Client: A polar asparagine stands among hydrophobic side chains on a helix at this site. The target is the PRD domain of LicT, a transcription antiterminator from Bacillus subtilis, and the binder is a nanobody.

Target sequence: DIPIECMEVSEEIISYAKLQLGKKLNDSIYVSLTDHINFAIQRNQKGLDIKNALLWETKRLYKDEFAIGKEALVMVKNKTGVSLPEDEAGFIALHIVNAELNEEMP

Starting nanobody: EVKLVESGGGLVQPGGSLRLSCAASGFISLIIAIGWYRQTPGKQRDLVADILLGRIINYGDSVKGRFTISRDNTKNTVYLQMNSLKPEDTAVYYCAARTLRDIQKEYWGQGTQVTVSS

Backbone model:
Amino acid sequence: DIPIECMEVSEEIISYAKLQLGKKLNDSIYVSLTDHINFAIQRNQKGLDIKNALLWETKRLYKDEFAIGKEALVMVKNKTGVSLPEDEAGFIALHIVNAELNEEMP
Amino acid sequence: EVKLVESGGGLVQPGGSLRLSCAASGFISLIIAIGWYRQTPGKQRDLVADILLGRIINYGDSVKGRFTISRDNTKNTVYLQMNSLKPEDTAVYYCAARTLRDIQKEYWGQGTQVTVSS
């Protein structure tokens, strides 16, 4: 059901995140991020983008992860042609943060 | 889906203390926000305390300095230590959580009654 380009870009983002952070990420991120990106593209194509209620906190507390989220939007655009809003960089950063926390023992 | 079960409510005298627990189960690895709200009849639910993004702790103005939220990750339980209780703290206390799957959706427990009476 999920387009192969969503799986490919998610793997690219996760690999980039591991390198940039120098940390292990819980494997649940592969499924969760791929699902999120797929739905984010679908929402965007329907004009139904959603706001990220934690965007401000994410930018302040998880600066590195947010920067990775912004680079991830570039990767999504390059792979799929879709330009996702900054709120989605925040969501991607949250998936990365969650994977860090779950690896550290919930 | 996430299930939240509150416990620890009861009747206490003004100035007393009470400790609430919120046990989380289900897809708990996706919880990114969890905390406590309270509601008196006829009013909206008010934030009491929460933990956001594993690090950010917020308190409602009326409980700062008296209440402490904490989390035991090994038990998947969030606690609310309530000290110096006042009659105006009387309310039903609810545990609520948000998950990364749908950050706009909140999961709620059934609530536990706290009554502070002289």

How do they meet?

Consultant: That asparagine is target N98, with each chain numbered sequentially, not by an antibody scheme. Target N98 and N102 hydrogen-bond to the backbone of binder S29 in CDR1. CDR2 lies against target L54, E57, L61 and Y62, while CDR3 covers target F91, L94 and H95. Every structure and effect here is computed rather than measured, with outcomes resting on how a predicted interface scores. Each candidate is made from, and compared with, the best design so far, called the reference.

Client: What does I103V do in CDR3?

Consultant: Computed binding holds level, so the starting design remains the reference. The isoleucine rests against target L54 and F91. Valine, one carbon smaller, keeps only F91, with no evident penalty.

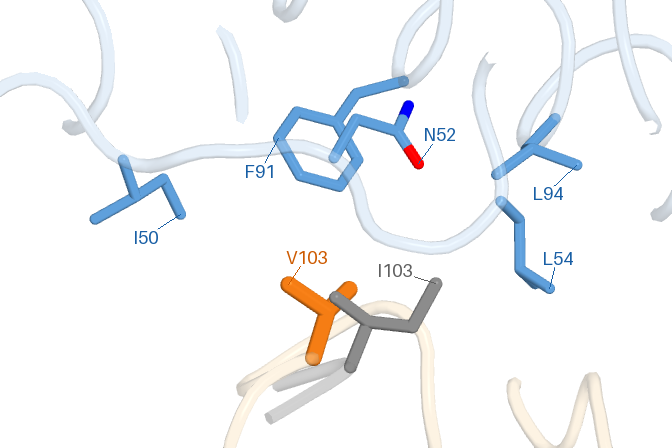
I103V beside target I50, L54 and F91, with the old side chain gray, the new one orange and target residues blue. Each close-up shows one of several predicted models, with close polar atoms joined by dashes; the description keeps to bonds found in a majority of the models.

Client: And I56Y in CDR2?

Consultant: It ties with the reference and is not kept. Isoleucine touches target E57 and L61; tyrosine keeps L61 and trades E57 for packing and a hydrogen bond with target R60. Neighboring contacts also rearrange, and the gains and losses may cancel.

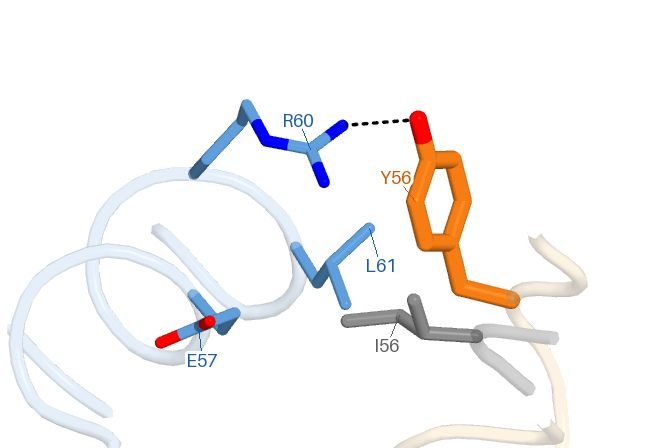
I56Y with target E57, R60 and L61.

Client: How does S29T fare in CDR1?

Consultant: The score hardly moves, and serine stays. Both residues bond to target N98 and N102 through the backbone, which probably explains why an extra side-chain methyl matters little.

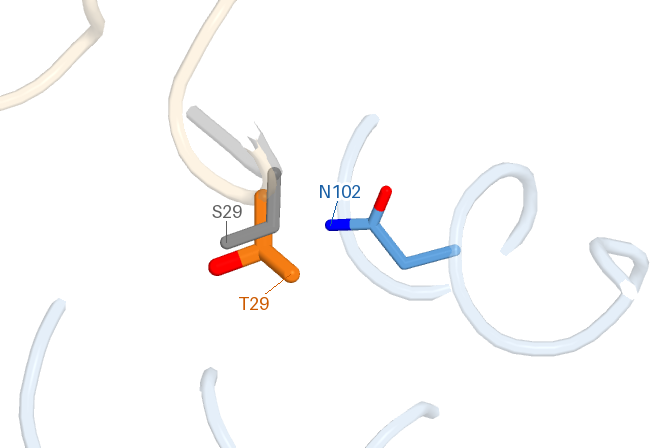
S29T next to target N102.

Client: What about G54R in CDR2?

Consultant: Computed binding goes up, and this candidate becomes the reference. Glycine only grazes target L101. Arginine lies against that leucine and hydrogen-bonds to target N98 and N102. Its hydrocarbon stem and polar tip plausibly suit a helix face that mixes leucine with asparagines, even though binder L53 loses its packing against target Y62.

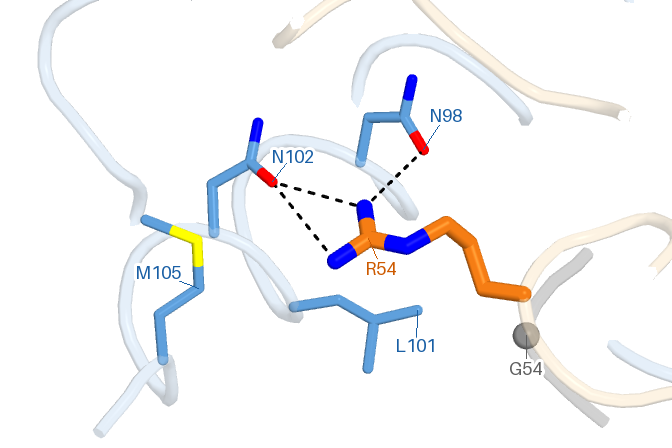
G54R with target N98, L101, N102 and M105.

Client: What happens with R101M in CDR3?

Consultant: It is comparable by the score, so arginine stays. The arginine skims target D35 and F39, whereas methionine settles against D35. Elsewhere, binder L53 loses several contacts while others form, and no net benefit emerges.

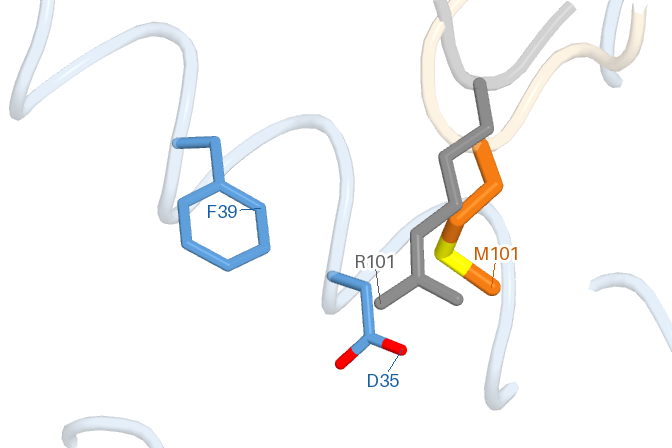
R101M facing target D35 and F39.

Client: And L30G in CDR1?

Consultant: Computed binding goes down, and the mutation is dropped. The leucine only brushes target S32, H95 and N98, and glycine still brushes N98, so direct contacts explain little. However, binder R54 loses its hydrogen bonds to target N98 and N102. Glycine may loosen CDR1 and disturb how the neighboring loop meets the helix.

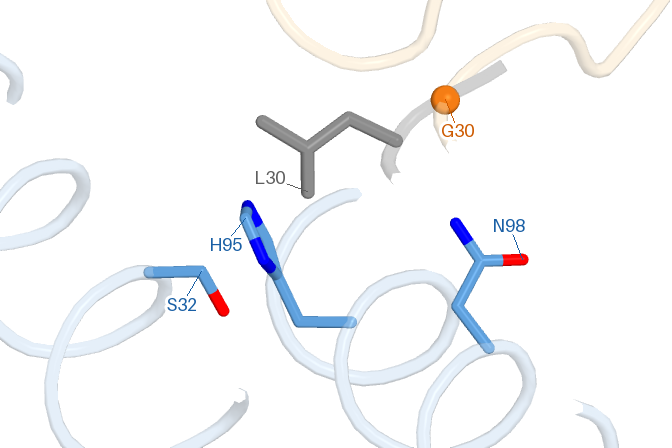
L30G near target S32, H95 and N98.

Client: How does S29H compare?

Consultant: It is inferior by the score and is set aside. Histidine hydrogen-bonds to target N26 and contacts N26, S28 and L101. But its backbone no longer bonds to target N102, and binder R54 loses its bonds to target N98 and N102. The ring seems to gain its contacts at the expense of a more useful arrangement.

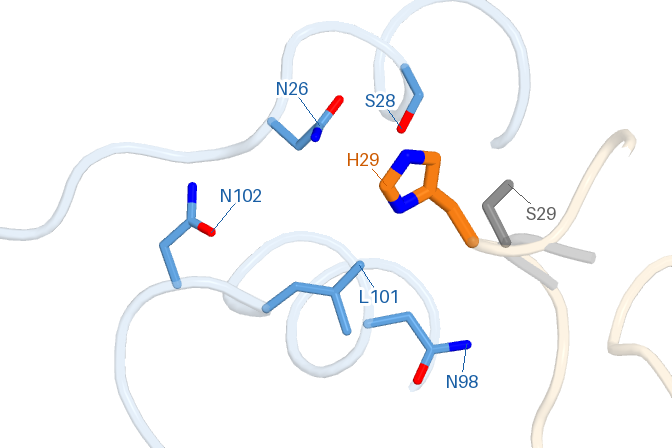
S29H among target N26, S28, N98, L101 and N102.

Client: What does R54I give?

Consultant: Computed binding is about the same, so the reference keeps arginine. Isoleucine cannot make the side-chain hydrogen bonds to target N98 and N102, but nestles against V97, N98 and L101. The pose shifts, bringing binder L30 onto target L94, H95 and N98. Added packing may compensate for the missing bonds.

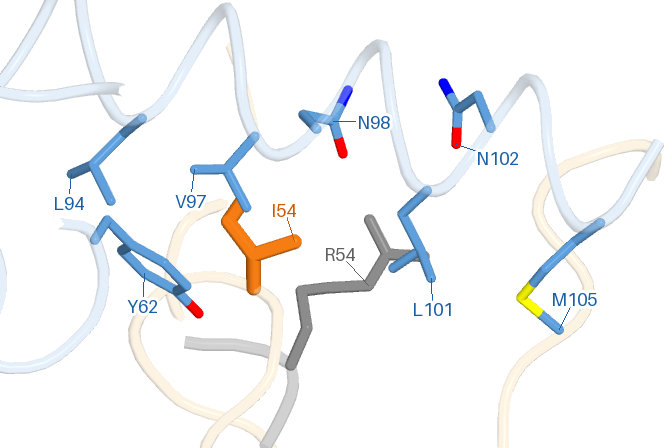
R54I with target V97, N98, L101 and N102.

Client: What about I103V, now with binder R54 present?

Consultant: This candidate is slightly superior by the score, making G54R+I103V the reference. Valine keeps target F91 and exchanges target L54 for I50. Binder I32 picks up target L54, and binder Q104 also meets target I50. Since the same mutation is neutral in the starting design, this small benefit may depend on how the other loops sit.

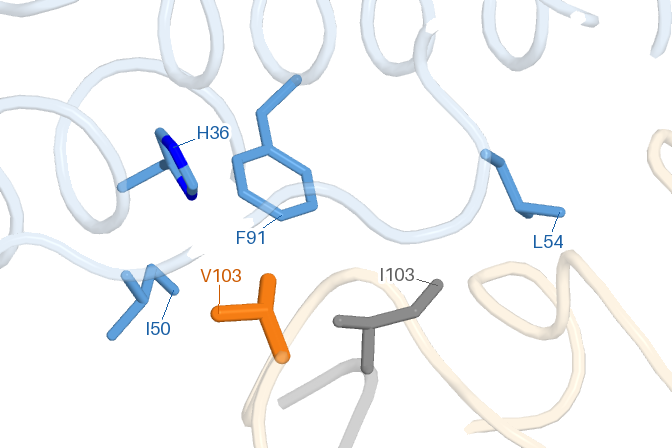
I103V amid target H36, I50, L54 and F91.

Client: And its neighbor, Q104N?

Consultant: The result is a tie, and glutamine stays. In place of resting on target I50, the shorter asparagine hydrogen-bonds to the backbone of target K51 and A53. Binder V103 gains contacts too, but CDR1 and CDR2 lose some, including the bond from binder S29 to target N98. One loop's gain appears to offset the others' losses.

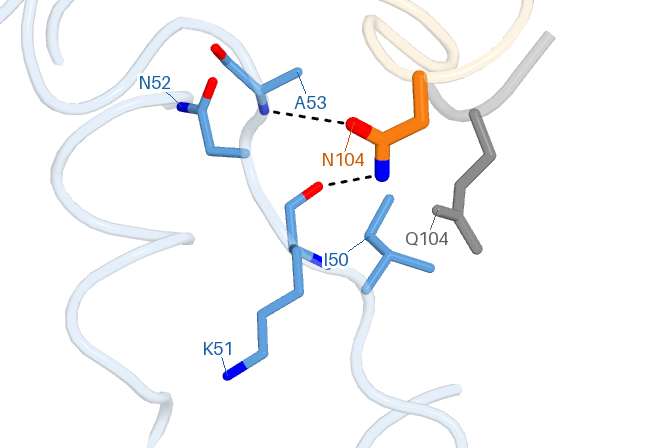
Q104N with target I50, K51, N52 and A53, the old binder laid onto the new pose.

Client: What is the effect of L30S?

Consultant: Computed binding goes down slightly, so leucine is retained. In this reference it sits against target S32, while serine makes only glancing contact with target N98. Both small replacements do worse than leucine, suggesting that its bulk helps seat CDR1.

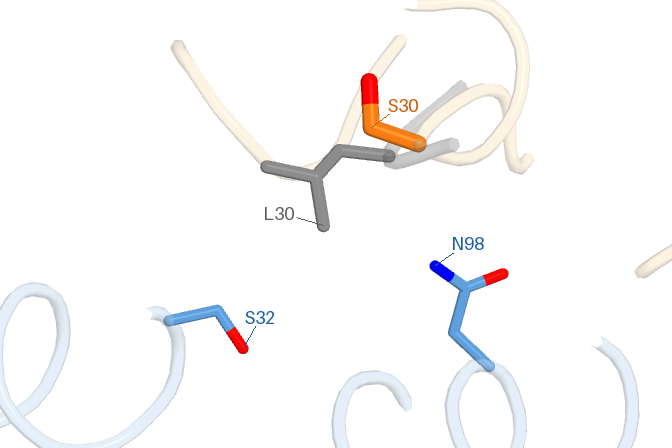
L30S beside target S32 and N98.

Client: How does L100N do in CDR3?

Consultant: By the score it is inferior, and it is not adopted. Leucine lies on target L94 and H95. Asparagine keeps both and adds hydrogen bonds to target H95 and the F91 backbone, yet CDR3 loses target I50 and binder S29 loses its bond to target N98. An amide must shed water to enter an interface, and the new bonds may not repay that cost on this largely hydrophobic patch.

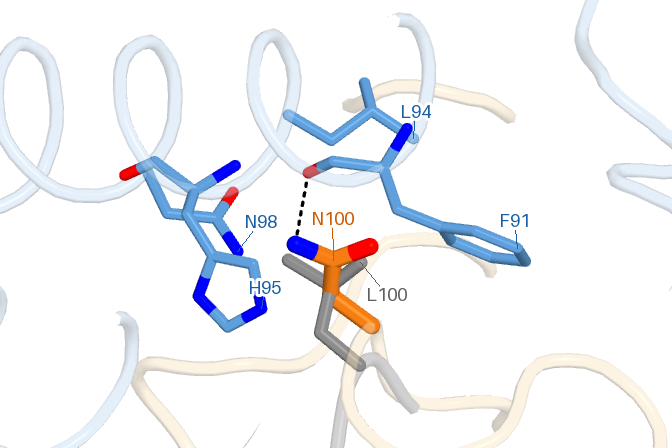
L100N with target F91, L94, H95 and N98.

Client: And R55V in CDR2?

Consultant: Computed binding is essentially unchanged, as is the reference. Arginine leans on target Y62, whereas valine scarcely reaches target L61 or Y62. That arginine contact apparently contributes little.

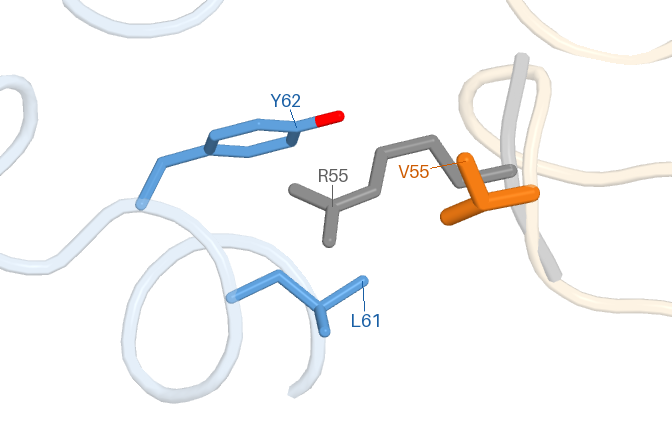
R55V near target L61 and Y62.

Client: What does S29T do on the current reference?

Consultant: It again scores level and is left out. Serine's backbone here bonds only to target N98; threonine's reaches N102 as well. Meanwhile binder L53 loses target E57 and binder V103 loses target I50, perhaps balancing the gain.

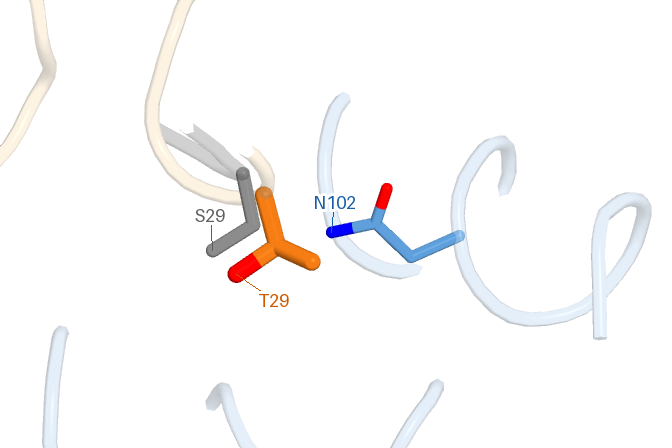
S29T alongside target N102.

Client: What about R54H?

Consultant: Computed binding goes up sharply, and the reference now carries H54 with V103. Arginine in the preceding reference touches target L101 and bonds to N102. Histidine keeps L101 and bonds to target N98 instead, while the backbone of binder I31 gains its own bond to N98. The compact, rigid ring may let CDR1 and CDR2 close around that asparagine together.

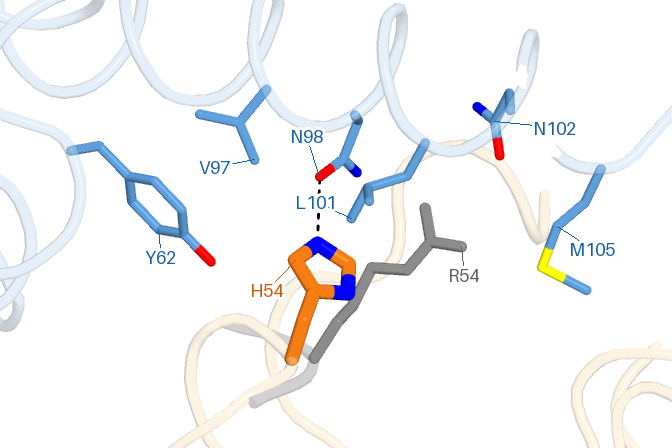
R54H among target Y62, V97, N98, L101 and N102.

Client: And H54Q?

Consultant: It is far inferior by the score, so histidine stays. Glutamine also bonds to target N98 and touches L101, so those contacts alone do not explain the gap. The bond from binder I31 to N98 disappears, however, along with contacts from binder L53 to target L61 and binder V103 to target I50. A flexible amide may offer similar bonding without the ring's shape.

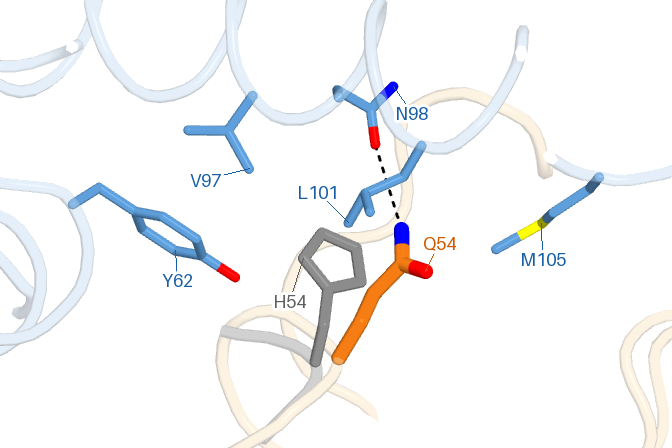
H54Q with target Y62, V97, N98 and L101.

Client: How does Q104A turn out?

Consultant: Computed binding stays steady, and the mutation is not carried forward. Glutamine rests on target I50, which alanine hardly reaches. With asparagine also neutral, the particular side chain here seems to matter little.

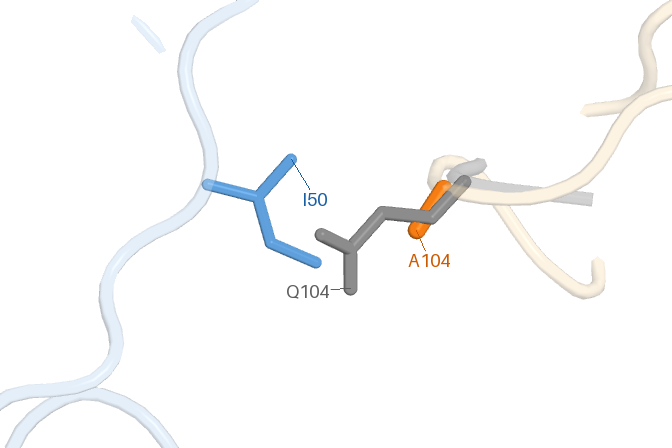
Q104A next to target I50.

Client: Which design comes out best overall?

Consultant: The one with G54H+I103V, which is far superior to the start by the score and has a confidently predicted interface.

Final nanobody: EVKLVESGGGLVQPGGSLRLSCAASGFISLIIAIGWYRQTPGKQRDLVADILLHRIINYGDSVKGRFTISRDNTKNTVYLQMNSLKPEDTAVYYCAARTLRDVQKEYWGQGTQVTVSS

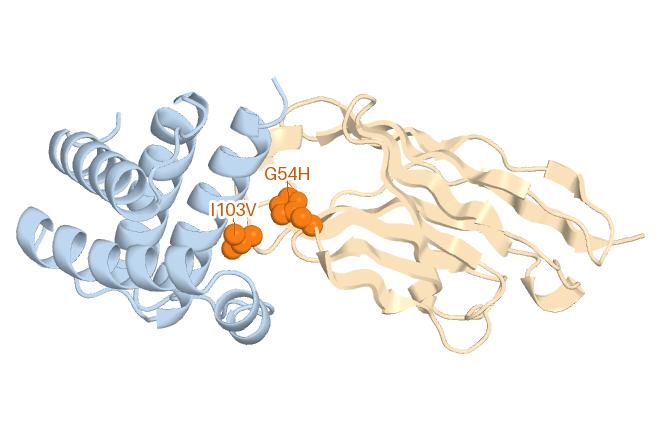
The final complex, with the target pale blue, the binder pale orange and the side chains from G54H+I103V as orange spheres.

Client: So what does this target want from a binder?

Consultant: The predictions favor surrounding target N98 with hydrogen bonds, from the binder's backbone at S29 and I31 and from histidine at binder position 54, which also lies against target L101. That position gives the largest gain: arginine beats glycine, isoleucine matches arginine, and histidine far exceeds both arginine and glutamine.

Around this center, they favor a small serine or threonine at binder position 29, leucine at 30, and leucine at 100 against target L94 and H95. Valine at binder 103, on target I50 and F91, offers at most a slight edge. Binder L53 spans target L54, E57, L61 and L94, though no mutation tests its importance. Binder positions 55, 56, 101 and 104 tolerate the replacements tried.

The predictions argue against shrinking binder L30, putting a bulky ring at 29, or placing a polar amide at 100. Extra hydrogen bonds alone do not ensure better computed binding, especially when those to target N98 are lost in exchange.